Designing a minibinder against a HIT family protein

This site on a HIT family protein from Pseudomonadota poses a mixed chemical problem. It combines a helical surface bearing both greasy and charged side chains with a strand whose backbone offers hydrogen bonds. A binder must cover the nonpolar surface without stranding polar groups. Every structure and effect described here is computed, with outcomes resting on a prediction model's assessment of the interface and not on experiment.

Target sequence: MNEVCLFCEYENFEVIAENDLSFAIRDKYPVTDLHTLILSKEHYETVFDLPTNELMSIFELAKLCRSEILKKDHSVKGFNFGSNSGEVAGQKIEHVHFHLIPRREGDVEPPAAVQNKEIKNNT

Starting binder, 69 residues: QPPPLRARLSPDQQRILAPFLQVFLGGEEVREVDNVFVVEDDEDDDDPDRIREVIPHFDDNGNFWIEMR

The binder lays its first helix across target Phe48 and Phe59, reaches target Arg66 with a loop, and pairs its fourth strand with target Phe79 through Ser83. Each design modifies the incumbent, the best design so far, and is compared with it.

The first design combines V23L, D49E and G62V. The binder's helical Val23 rests on target Met56, Phe59, Glu60 and Lys63, its Asp49 forms a salt bridge with target Arg66 and a hydrogen bond to Ser67, and its Gly62 backbone bonds to target Ser85. The design comes out far behind in the prediction, with no reliable pose. All three residues grow, so crowding is plausible.

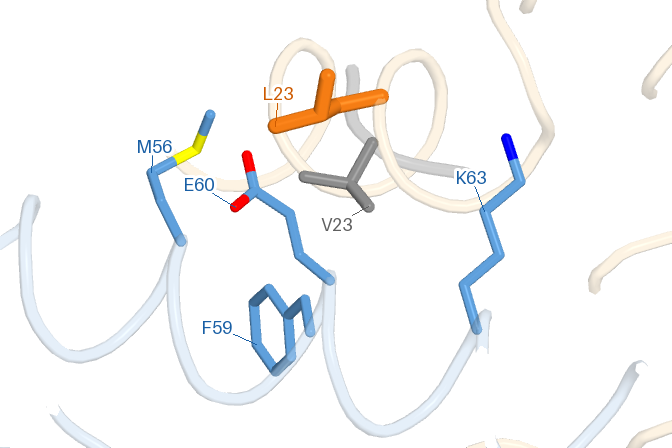
V23L laid onto the incumbent's pose near target Met56, Phe59, Glu60 and Lys63, with the old side chain gray, the new one orange and target residues blue. In every panel, a dashed line is a polar contact in that particular model; the discussion ignores those that don't recur across predictions.

Next come R15Y, I16L and W65I. In the binder's helix, Arg15 bonds to the backbone of target Phe48 and Leu50, and Ile16 touches target Val47 and Phe48. On its strand, Trp65 covers target Asn80, Phe81, Gly82, His99 and Ile101 and bonds to Asn84. This design is less likely to bind, by the model. Both new helix residues reach target Leu55, and the tyrosine bonds to Thr52, but isoleucine only grazes the strand. Losing the broad indole ring probably contributes.

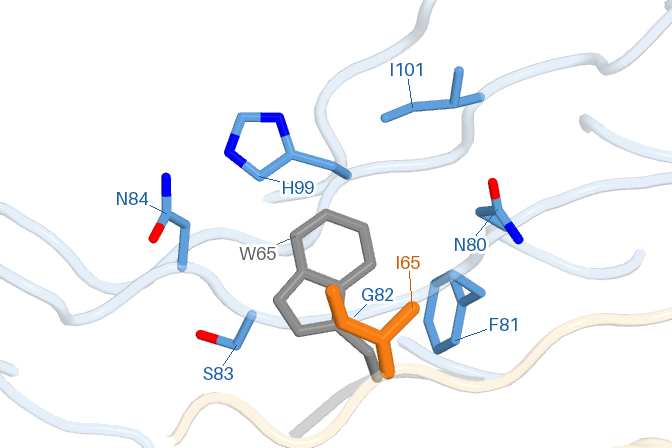
W65I beside target Asn80, Phe81, Gly82, Asn84, His99 and Ile101.

F24Y, E67D and M68L alter binder Phe24, which lies against target Phe59, Ala62 and Lys63; Glu67, which brushes target Phe79 and Asn80; and Met68, which contacts target Arg66, Phe79 and Phe81. The prediction puts the design behind. Tyrosine bonds to the target Lys63 backbone and aspartate to Asn80, but leucine retains only Phe79 and the Arg66 salt bridge disappears. The new hydrogen bonds may not repay the cost of shedding water.

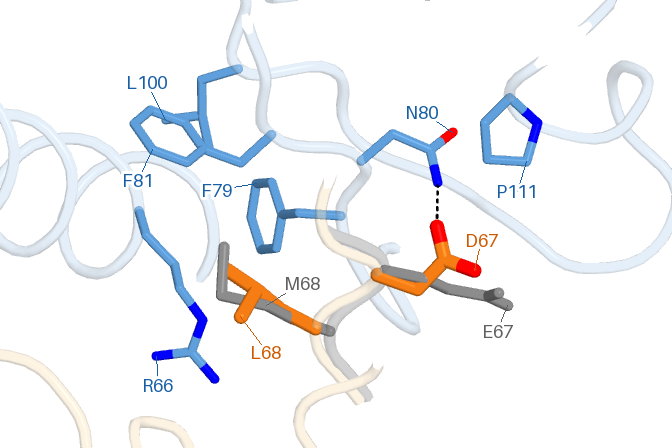
M68L and E67D near target Arg66, Phe79, Asn80 and Phe81.

V23K, R50W and I66Y change the binder's valine over target Met56 and Phe59, a loop arginine skimming target Arg66, and a strand isoleucine against target Phe81. By the model, binding is much less likely, and no dependable pose emerges. A charge beside target Lys63 or a large ring in the strand pairing could each be responsible.

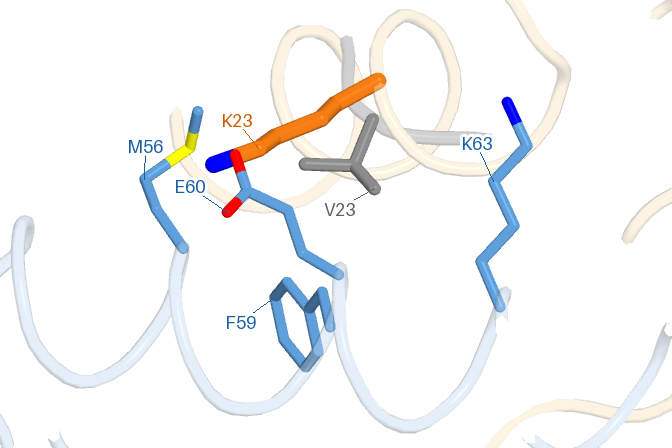
V23K laid onto the incumbent's pose near target Met56, Phe59, Glu60 and Lys63.

I16M, D49Y and M68N replace the binder residues that meet target Val47 and Phe48, Arg66 and Ser67, and Phe79 and Phe81, respectively. The result falls far behind in the prediction. Methionine preserves the helix contacts, while tyrosine trades the salt bridge for contact with target Leu70 and Lys71. Asparagine bonds to target Arg66 but leaves both phenylalanines' side chains. The lost charge pairing and nonpolar cover may both matter.

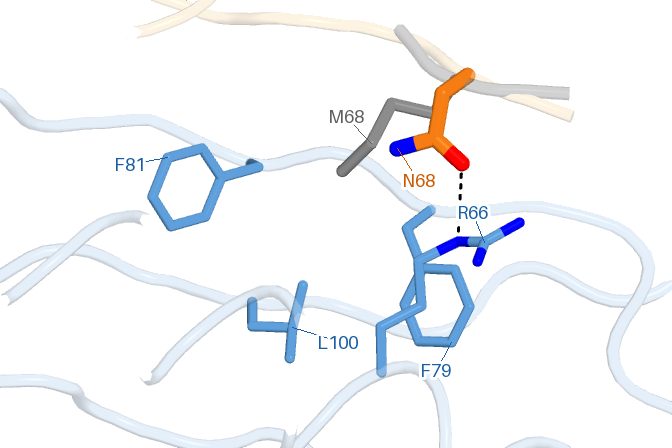
M68N among target Arg66, Phe79 and Phe81.

R15L, F20W and E67Q affect binder Arg15, bonded to the target backbone; Phe20, set against target Phe59 and Phe81; and the lightly engaged Glu67. The prediction is about level with the incumbent. Tryptophan keeps both aromatic partners, while leucine merely brushes target Leu55. The arginine's hydrogen bonds and the Arg66 salt bridge both vanish, suggesting that neither is indispensable here.

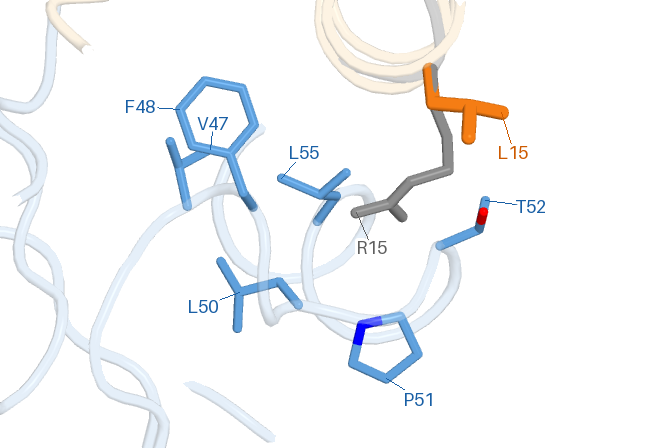
R15L near target Phe48, Leu50, Thr52 and Leu55.

V54A, I66V and M68L involve binder Val54, which has no steady target contact, and the strand residues lying on target Phe81 and Phe79. This design is more likely to bind, by the model, and becomes the incumbent. Both strand positions keep their backbone hydrogen bonds but lose side-chain contact with target Phe81. Binder Gln13 now reaches target Phe48, and the binder Arg50 backbone bonds to target Arg66. Shorter side chains may let the binder settle better, though M68L also appeared in a losing design and no mutation is isolated.

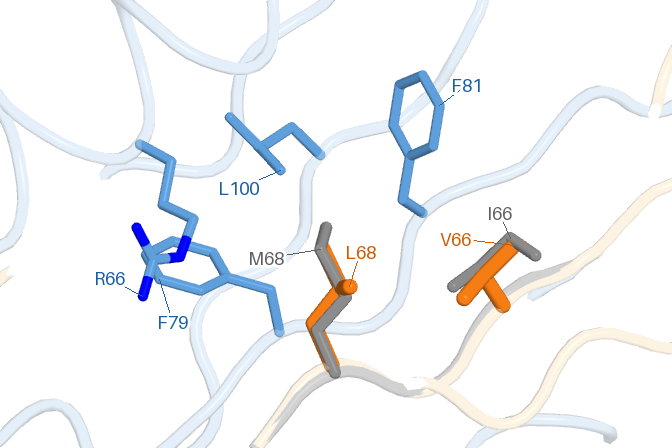
M68L and I66V beside target Arg66, Phe79 and Phe81.

On this new background, R15Q, I16V and Q22K change the binder helix where it bonds to the target Phe48 and Leu50 backbone, touches Val47 and Phe48, and skims Met56. The design comes out behind in the prediction. Valine keeps its partners and lysine rests on target Met56, but glutamine loses the hydrogen bonds. That loss may count, although leucine was tolerated there in different company.

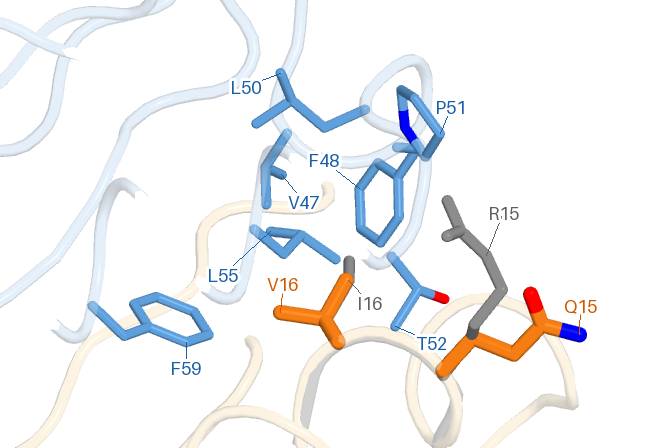
I16V and R15Q near target Val47, Phe48, Leu50 and Leu55.

R6M and H57R change a binder loop and its third strand, at positions with no steady target contact. The pair comes out ahead in the prediction and joins the incumbent. Neither new residue gains a steady contact, and binder Gln13 leaves target Phe48, so the contacts do not explain the gain.

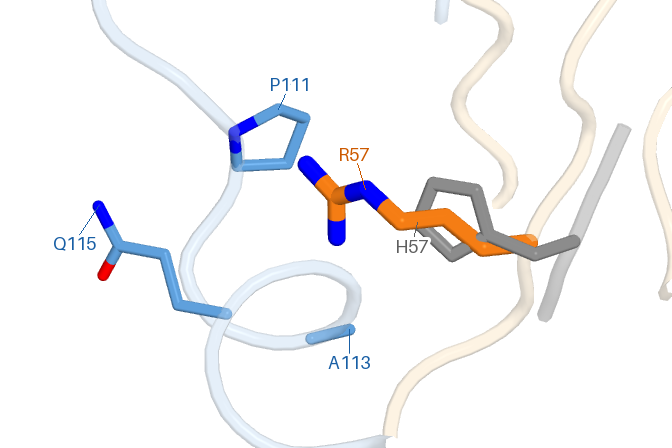
H57R shown with target Pro111, Ala113 and Gln115.

I51F, W65F and L68D replace binder Ile51, which leans on target Arg66; Trp65, spread over the target strands; and Leu68, against target Phe79. The model finds binding much less likely and gives no trustworthy pose. Phenylalanine cannot make the tryptophan's hydrogen bond, and aspartate puts charge against an aromatic ring, so there are several possible causes.

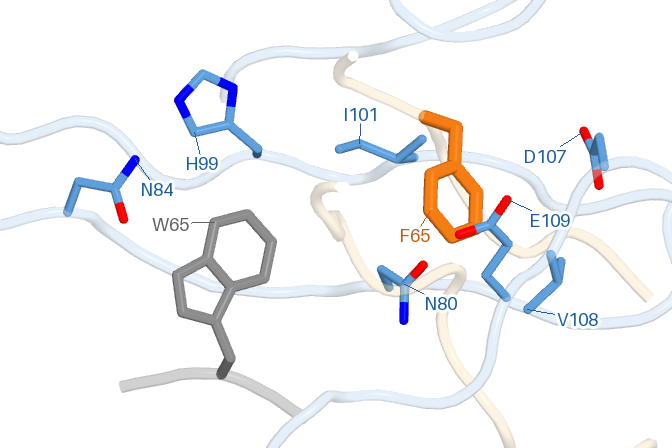
W65F laid onto the incumbent's pose near target Asn80, Asn84, His99 and Ile101.

I16V, N35D and I51V shorten the binder isoleucines on target Phe48 and Arg66 and alter a loop asparagine with no steady contact. The design lands far behind in the prediction. Both valines keep their partners, and some contacts are added elsewhere, but binder Asp49 loses its salt bridge. The loop may have shifted.

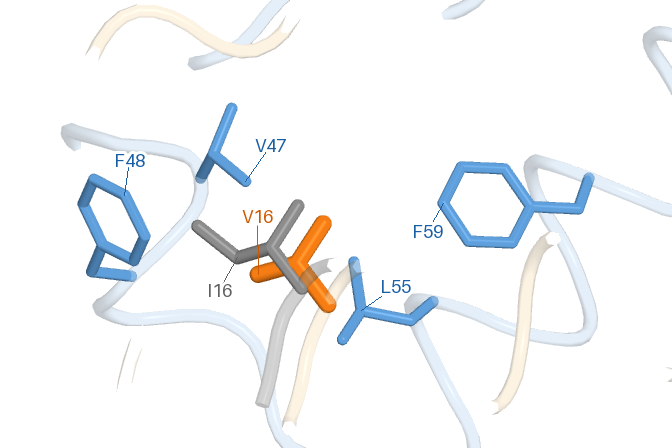
I16V near target Val47, Phe48, Leu55 and Phe59.

I16V and I51V then appear as a pair, trimming the same side chains at target Phe48 and Arg66. Binding is again much less likely, by the model, so N35D is not needed for the drop. Target Arg66 loses both the salt bridge and its bond to the binder Arg50 backbone. Binder Ile51 may help hold this loop in place.

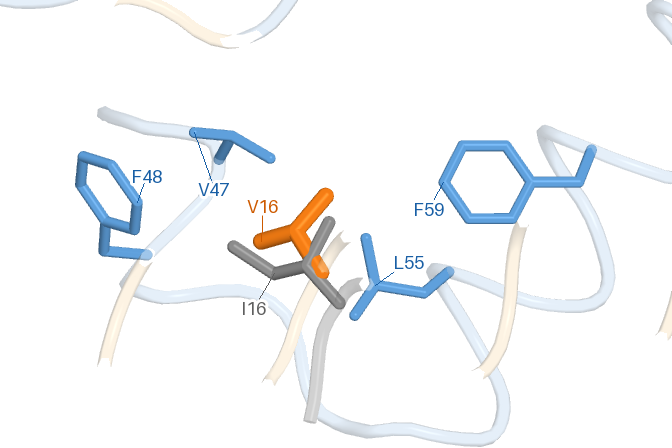
I16V beside target Val47 and Phe48, with Leu55 and Phe59.

I16V, P19A and Q22K all lie in the binder helix, where Ile16 meets target Val47 and Phe48, Pro19 meets Met56 and Phe59, and Gln22 grazes Met56. The prediction is essentially unchanged. Alanine touches target Leu55 and Phe59 while lysine takes up Met56, so the helix seems able to redistribute its contacts.

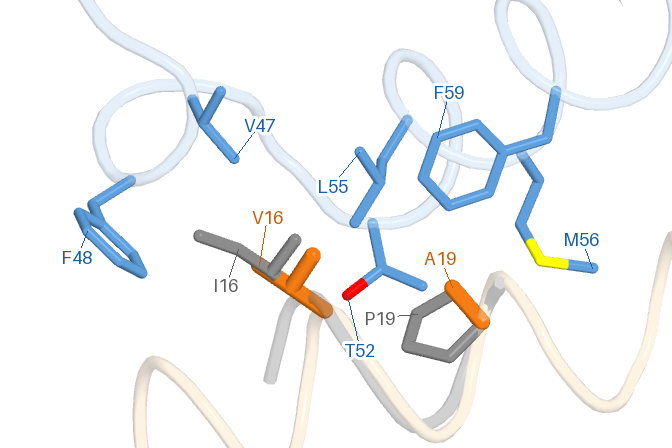
I16V and P19A near target Val47, Phe48, Leu55, Met56 and Phe59.

Q22K, E28R and P56V alter the binder glutamine at the edge of target Met56 and two residues without steady contacts. The design is about as likely to bind as the incumbent, by the model. Lysine again lies on the methionine, probably through its hydrocarbon stem, with no evident benefit.

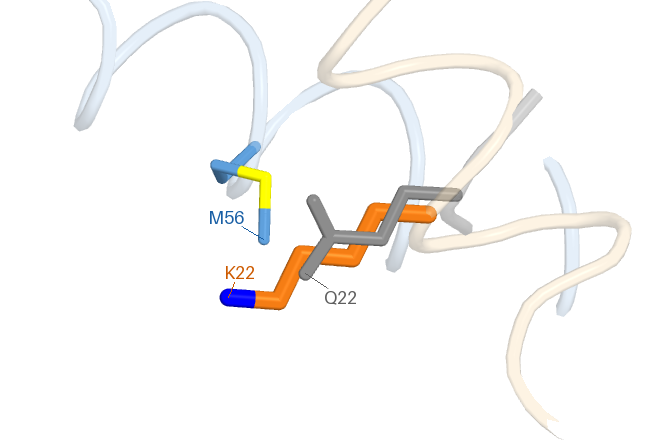
Q22K beside target Met56.

D49G and F64Y change the binder's salt-bridging aspartate and a strand phenylalanine whose backbone pairs with target Ser83. The prediction places this design far behind. Tyrosine keeps the pairing and reaches target Phe98, but glycine gives up the side-chain bonds to target Arg66 and Ser67, and binder Arg50 also lets go of Arg66. A loosened loop is a plausible cause.

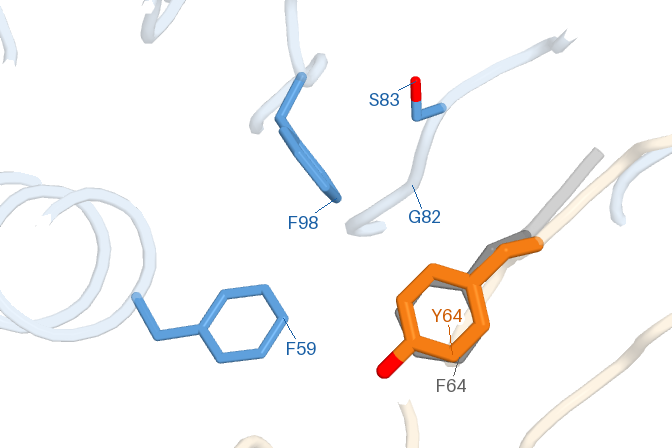
F64Y near target Phe59, Gly82, Ser83 and Phe98.

I16V and D41N pair the binder's contact with target Val47 and Phe48 with a loop position that has no steady partner. The design holds level in the prediction, and valine keeps both contacts. This tolerance points to I51V as the likely source of the large drop when both isoleucines were shortened.

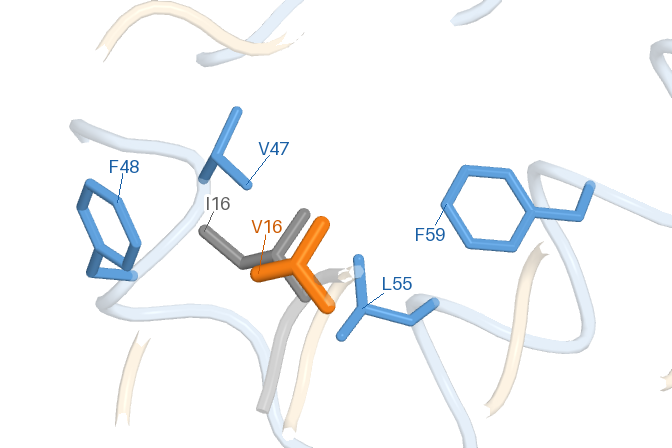
I16V with target Val47, Phe48, Leu55 and Phe59.

F24M and N61R replace binder Phe24, now nestled among target Phe59, Ala62, Lys63 and Phe81, and Asn61, which brushes target Ser85. The predicted likelihood of binding hardly moves. Methionine keeps all those partners except Phe81, and arginine stays peripheral. A flexible nonpolar chain appears able to stand in for the ring.

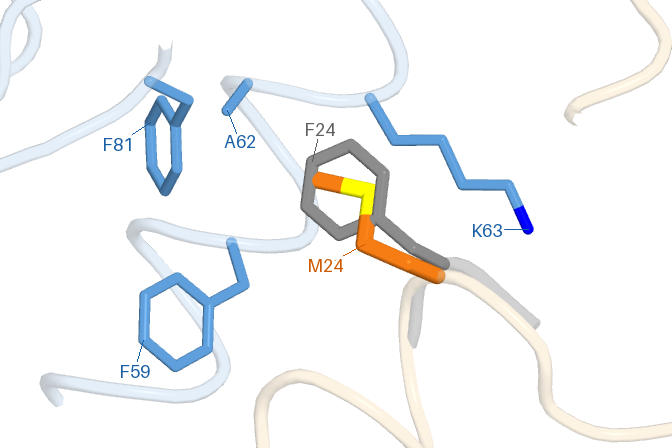
F24M among target Phe59, Ala62, Lys63 and Phe81.

D49I, F64M and V66M alter the binder aspartate at target Arg66 and Ser67 and the strand residues paired with target Ser83 and Phe81. This design is much less likely to bind, by the model. The pairing survives and Met66 of the binder gains side-chain contact with target Phe81, but isoleucine cannot form the aspartate's polar bonds. Extra nonpolar contact apparently does not compensate.

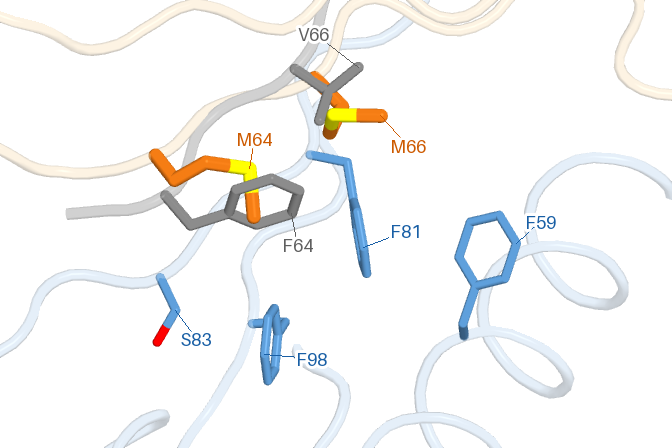
F64M and V66M near target Phe59, Phe81, Ser83 and Phe98.

I16W, N63V and L68I change binder Ile16, on target Val47 and Phe48; Asn63, which touches target Asn84 and bonds to the Ser85 backbone; and Leu68, on target Phe79. The design comes out far behind in the prediction. Tryptophan loses Phe48, valine loses the hydrogen bond, and isoleucine keeps only the backbone pairing. Each loss could contribute.

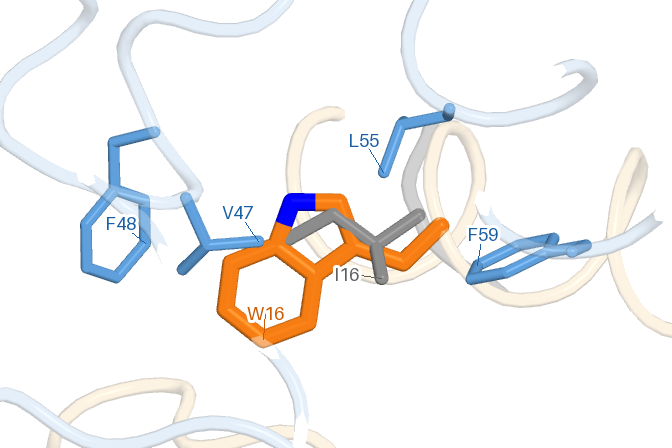
I16W near target Val47, Phe48, Leu55 and Phe59.

The best design overall carries R6M, V54A, H57R, I66V and M68L. It is more likely to bind than the start, by the model, and its predicted interface is confident.

Final binder: QPPPLMARLSPDQQRILAPFLQVFLGGEEVREVDNVFVVEDDEDDDDPDRIREAIPRFDDNGNFWVELR

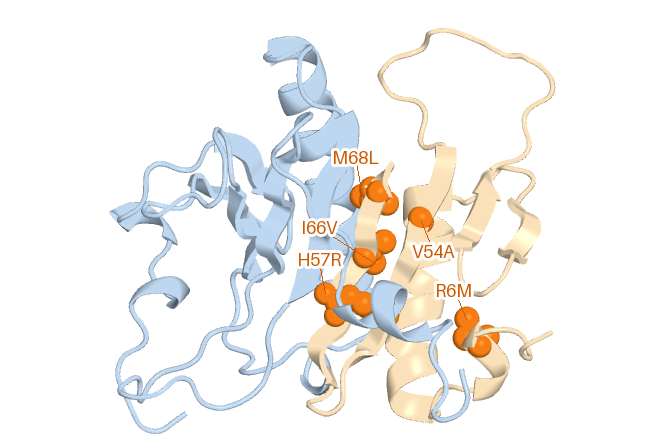
The final complex, with the target pale blue, the binder pale orange and side chains that differ from the start as orange spheres.

The predictions favor a binder helix with nonpolar cover for target Val47, Phe48, Met56 and Phe59. That means isoleucine or valine at binder position 16, an aromatic at 20, and phenylalanine or methionine at 24. Valine is the safest choice at 23, where both larger replacements belonged to designs without a reliable pose.

At target Arg66, they favor keeping binder Asp49 and Ile51. Every design replacing either falls far behind, although none changes one alone and the salt bridge is not the whole explanation.

Along the target strand, they favor intact backbone pairing from binder positions 64, 66 and 68, with Asn63 bonding to target Ser85, the broad Trp65 ring, a compact valine at 66 and leucine at 68. They weigh against polar residues at 68, against shrinking Trp65, and against trading the loop's polar bonds for more nonpolar contact.